Binder design review: DUF3168 domain-containing protein from Pseudoxanthomas

Target sequence: MFPPIYQLVAADAACKAVLGTPPRCYFGLAEENAARPYVVWHLAGGSPENLLDGPPPHDHFAGQVDIVADDQTSYIAAVTAVRAALERVGNVTSYNPGGKNAETGRLEYSFDAEFHVTR

Starting minibinder: SSIRRLVREAYRVLSRIAEDYDDTGIQVFGAVLYKLMINVNDEKEFKEQLRNYAEKFIEEYKDDEEIVKAFKEVLKIIDKFD

Predicted starting complex, target first:
């Protein structure tokens, strides 16, 4: 039903090379002190009340994806690999090639990925 | 903060039960959890709202034993962080 962000990342060789096997790809929130680079994702859209009524009535699924890295090299590698893996099936619809998080010292990149469900 | 610790524990439980993350109910509840975390700053209010949503999801997905198990674990986590 939903295109699975985790499964796309876990099946991709470039993603595994950067994120490990099984990949550091976390639903919702990473483990505290998780190794970098890692991915965090969750279903995007709606208010909490609207989400209770089940999936959206549209043919689209959107996920918000965040990538966190310690250095520029792993940052570029992780962003490149993850976007490519998700773009094989869906579309990246917005992105923020952020920068260094002042509180953590880590590099961050965020984007939305949209997937169309075939009827 | 205690909200963030509670949220991390809740996601850990949801992830353990939804091994491949393809369950619609788990994904939707995960989105609810995220939205509450960023919008609700008061710990007591956060817990009350999260409990209410978990109970609503248990009723909505009552025929899916694994999803119900996940949401019941979230209720236990809320009680632990009192």

All structures and binding effects described here were computed, and confirming them would take experiments.

Step 1. The first swaps were A18->V in binder helix 1 and A31->Q in helix 2. The starting design had no reliable placement on the target, so neither alanine had assignable contacts. The predicted effect was negative, and the start was retained. The variant could not be placed either, leaving no contacts to explain the difference.

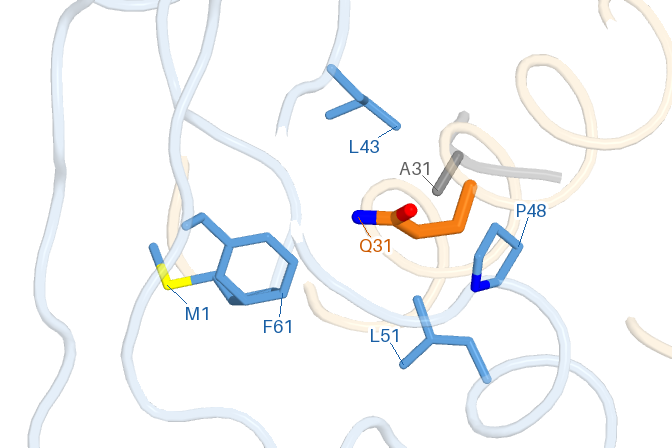
Binder swap A31->Q near target L43, P48 and L51, with the old side chain gray, the new one orange and target residues blue. Dashes in these pictures mark polar contacts in a single prediction; the description keeps to bonds found in a majority of the models.

Step 2. E19->N in helix 1 was paired with A31->Q, again with no starting contacts to go on. The modelled interface improved greatly, and this became the best design so far. Binder N19 lay against target Y6 and hydrogen-bonded through its backbone to target Q7, while binder Q31 bonded to the backbone of target L43 and G45. Glutamine can reach main-chain groups as alanine cannot, which may have helped, but neither swap was tested alone.

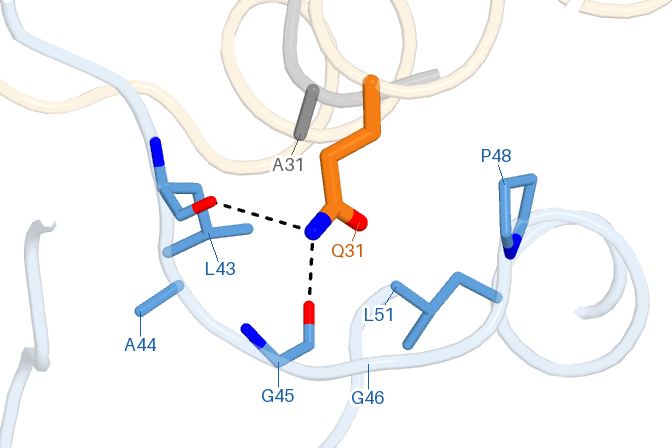
Binder swap A31->Q with target L43, A44, G45 and G46.

Step 3. R8->N, Q31->D and K35->E came together. Binder R8 had rested against target L29, E31 and E32 and bonded to the A30 backbone. Binder Q31 had held its two backbone bonds, and K35 had touched target P48. The set was predicted to weaken binding sharply and was dropped. No dependable binding mode remained, perhaps because the swaps removed hydrogen bonds and made the binder more negative against a partly acidic surface.

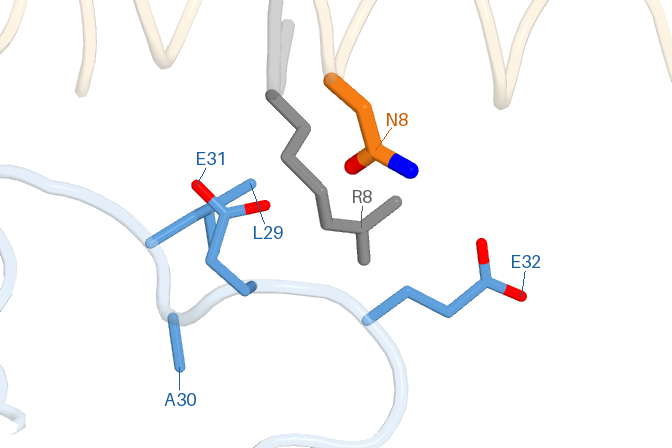
Binder swap R8->N with target L29, A30, E31 and E32.

Step 4. Y61->D replaced a helix 3 tyrosine that only grazed target L51 and P55. The modelled interface deteriorated severely, so tyrosine stayed. The variant had no reliable placement, which such faint contacts do not explain. The ring may have supported the binder's own fold.

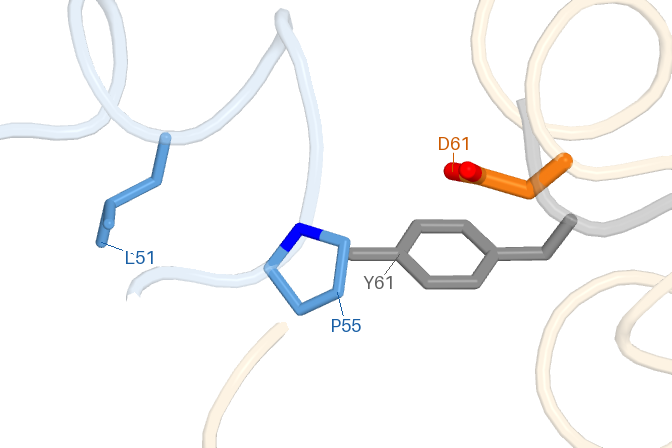
Binder swap Y61->D beside target L51 and P55.

Step 5. I26->L altered a helix 2 residue in marginal contact with target F27. The swap was expected to reduce affinity greatly and was not kept. The complex could no longer be modelled with confidence. The contacts offer little explanation, though moving the side chain's branch point might have disturbed packing between the binder's helices.

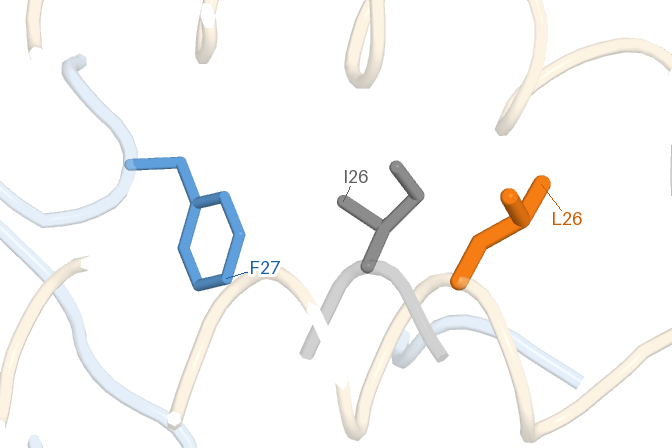
Binder swap I26->L beside target F27.

Step 6. A18->V was tried alone, at an alanine that sat against target F27 and W41. The predicted effect was strongly negative, and the swap was set aside. The binder lost its defined position, suggesting that, with its neighbours as they then were, a branched side chain fitted poorly against the two rings.

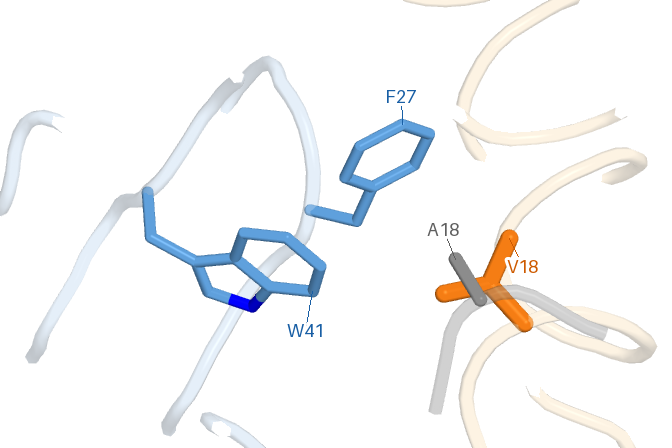
Binder swap A18->V with target F27 and W41.

Step 7. F57->R changed a helix 3 residue that leaned on target L52. It was predicted to weaken binding by a wide margin, so phenylalanine stayed. No trustworthy arrangement emerged. The broad nonpolar ring probably covered the target leucine in a way that flexible, charged arginine could not.

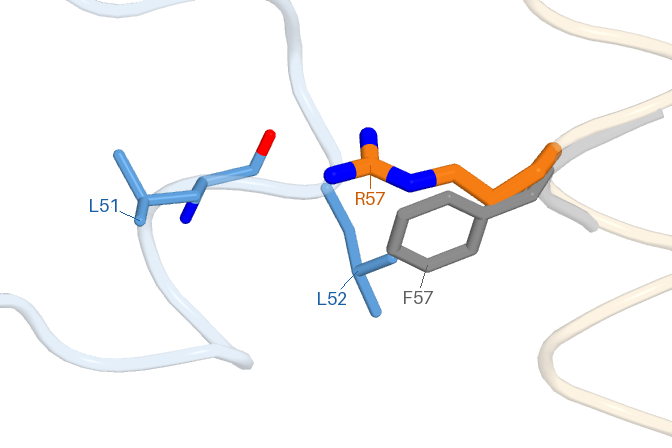
Binder swap F57->R with target L51 and L52.

Step 8. D22->N changed the loop after helix 1, where the aspartate touched target F2. The modelled interface improved, and the swap was carried forward. Binder N22 kept that contact, reached target P4 and hydrogen-bonded to the F2 backbone, although binder Q31 lost its bond to target L43. A likely reason is that asparagine's amide can donate a hydrogen bond, whereas the similarly sized carboxylate can only accept one.

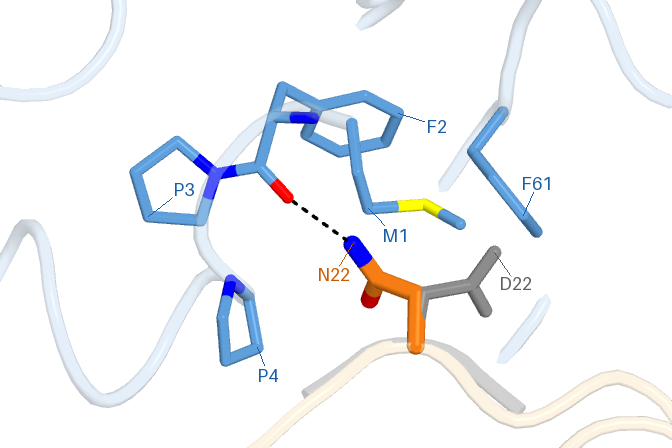
Binder swap D22->N with target M1, F2, P3 and P4.

Step 9. A18->V was combined with Q27->I and V28->L in helix 2. Binder A18 had touched target F27 and W41, Q27 had met target F27 and L43, and V28 had met target L51. The trio was expected to enhance affinity and joined the best design so far. V18 kept both ring contacts and bonded through its backbone to target Q7. I27 nestled among target F2, W41 and L43, and L28 reached target F2 and G54. Elsewhere, binder T24 gained target F2, Q31 bonded to target H42 and again to the L43 backbone, and binder R4 left target L29. Added nonpolar packing may have reseated the binder enough to accommodate the valine disfavoured in step 6, but no single swap can be credited.

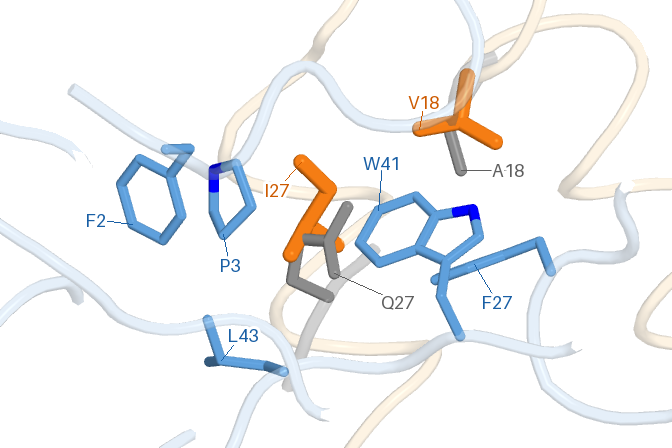
Binder swaps Q27->I and A18->V with target F2, F27, W41 and L43.

Step 10. R8->Y was paired with E60->I. Binder R8 had lain along the target loop from L29 to E32, while E60 in helix 3 had skimmed target L52. The predicted effect was negative, and neither was kept. I60 settled against target L52, but Y8 touched only target A30 and E31, without the backbone bond. Binder R12 also lost its salt bridge to target E31. Losses at this acidic loop plausibly outweighed the added packing.

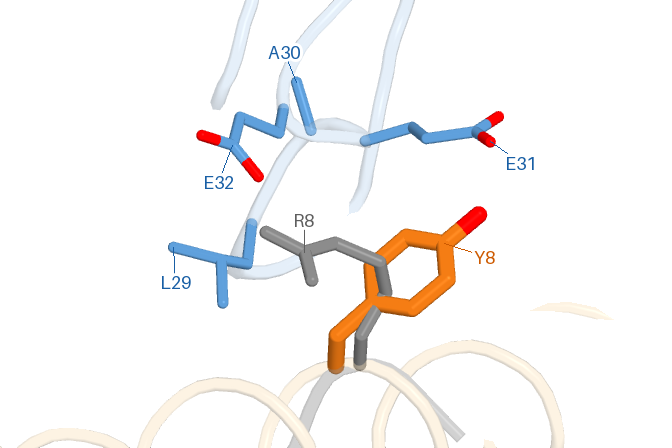
Binder swap R8->Y with target L29, A30, E31 and E32.

Step 11. Y21->D and F57->I replaced a loop tyrosine that brushed target Q7 and the phenylalanine on target L52. The modelled interface deteriorated greatly, and the pair was discarded. The binder had no credible placement. Together with step 7, this hinted that position 57 needs the ring's size or shape, although the new aspartate could equally have been responsible.

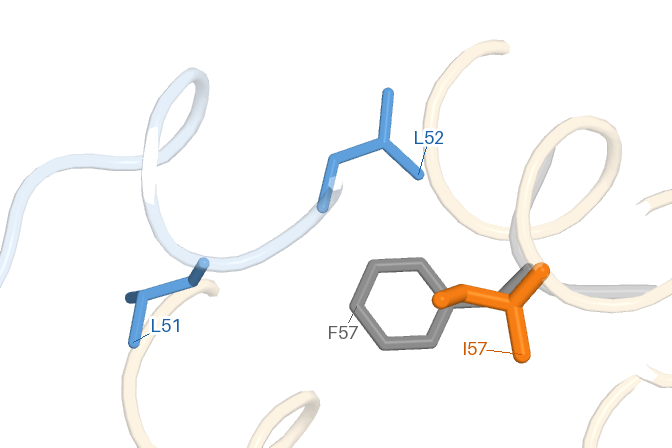
Binder swap F57->I with target L51 and L52.

Step 12. V7->F and D20->V both fell in helix 1, where V7 had contacted target L29 and D20 had scarcely reached target Q7. They were expected to reduce affinity steeply and were left out. The complex became uncertain. Phenylalanine may have crowded the L29 contact, or valine, a modest helix former, may have unsettled the helix end.

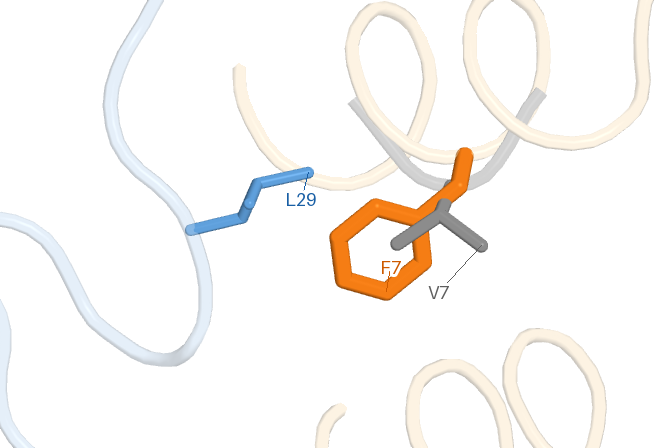
Binder swap V7->F beside target L29.

Step 13. V32->M and M37->V changed helix 2. V32 had sat against target P48 and L51, and M37 had lightly touched target L29. The pair was predicted to weaken binding substantially and was rejected. M32 met target P48 and E49, while V37 had no persistent contact. Despite some gains, including a bond from binder Y53 to target E49, binder Q31 lost target H42 and L51, and N22 lost target P4. The longer methionine may have nudged the helix out of position.

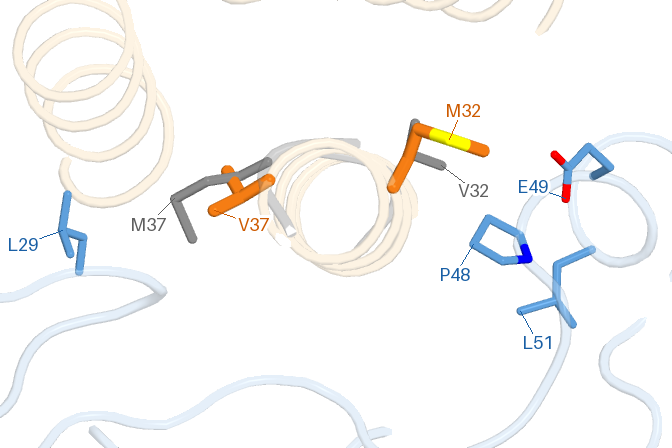
Binder swaps V32->M and M37->V with target L29, P48, E49 and L51.

Step 14. S15->G, Y34->R and E55->R altered all three helices. S15 had grazed target F27, Y34 had rested on target H42, and E55 had no lasting target contact. The modelled interface deteriorated, and none was adopted. R34 added a hydrogen bond to target H42 and binder L28 gained target L51, while contacts at 15 and 55 were unchanged. However, binder V7 left target L29, N22 left target P4, and the R12 salt bridge broke. Glycine may have loosened helix 1.

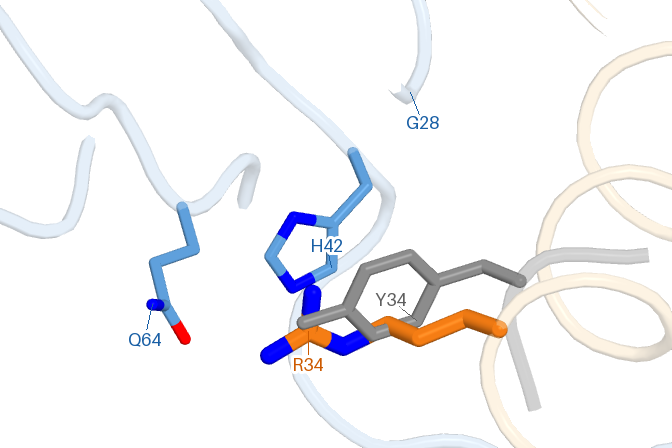
Binder swap Y34->R with target G28, H42 and Q64.

Step 15. L28->I was paired with E60->Q. Binder L28 had contacted target F2 and G54, and E60 had just reached target L52. The predicted effect was strongly negative, so the best design so far stood. I28 kept target F2 but traded G54 for L51 and P55, Q60 stayed peripheral, and binder V32 lost target P48. Branching close to the backbone, shared with the original valine, may suit position 28 less well, though this was not isolated.

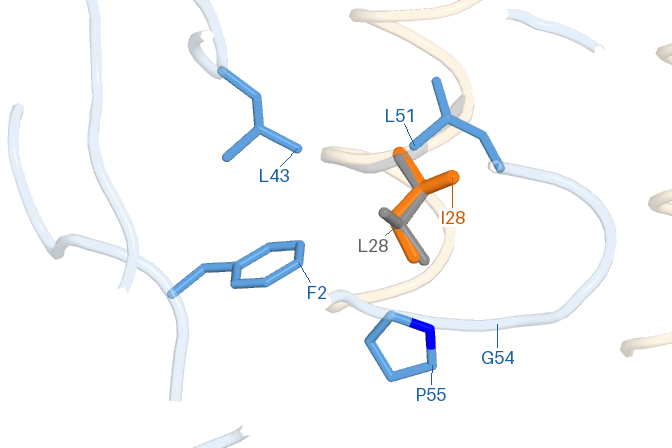
Binder swap L28->I with target F2, L51, G54 and P55.

Step 16. R8->S shortened the residue that contacted target L29, E31 and E32 and bonded to the A30 backbone. It was expected to reduce affinity greatly, and arginine stayed. No reliable complex remained. In line with steps 3 and 10, this lone swap suggested that the acidic loop favours arginine's combination of reach, charge and hydrogen bonding.

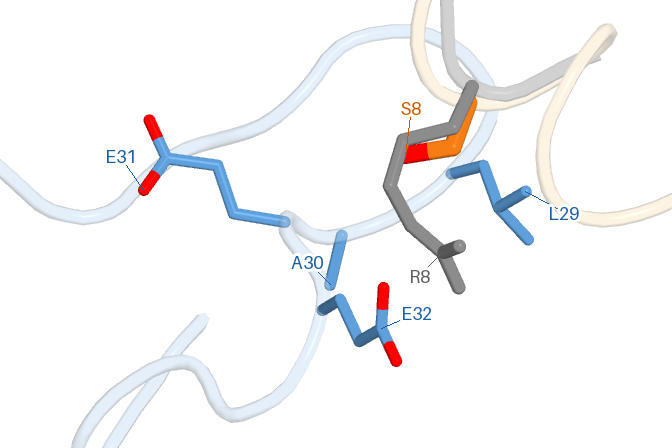
Binder swap R8->S with target L29, A30, E31 and E32.

The best design overall came from step 9 and carried A18->V, E19->N, D22->N, Q27->I, V28->L and A31->Q. Its interface was modelled with confidence, and it was predicted to bind far better than the start.

Final sequence: SSIRRLVREAYRVLSRIVNDYNDTGIILFGQVLYKLMINVNDEKEFKEQLRNYAEKFIEEYKDDEEIVKAFKEVLKIIDKFD

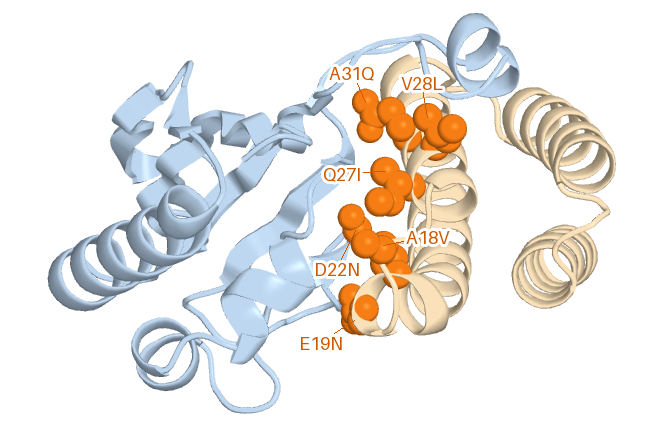
The final complex, with the target pale blue, the binder pale orange and side chains that differ from the start as orange spheres.

Against this target, the predictions favoured a nonpolar centre. Binder Y11, L14 and V18 covered target F27, while binder I27 and L28 together met target F2, W41 and L43. Compact V7 suited target L29, V32 fitted target P48 and L51, and aromatic Y53 and F57 covered target L52.

They also favoured well-placed polar side chains: binder arginines at 8 and 12 for the acidic loop around target E31, an amide at 22 for the target F2 backbone, and glutamine at 31 for target H42 and the L43 and G45 backbone. Neutral N19 lay beside target Y6.

The modelled results argued against replacing binder R8, putting charge at 57 or 61, or assuming that a mild swap such as I26->L is harmless. Valine at 18 was favoured only alongside the swaps at 22, 27 and 28. More tentatively, since these came with other swaps, the predictions disfavoured extra bulk at 7 or 32, glycine at 15 and isoleucine at 28.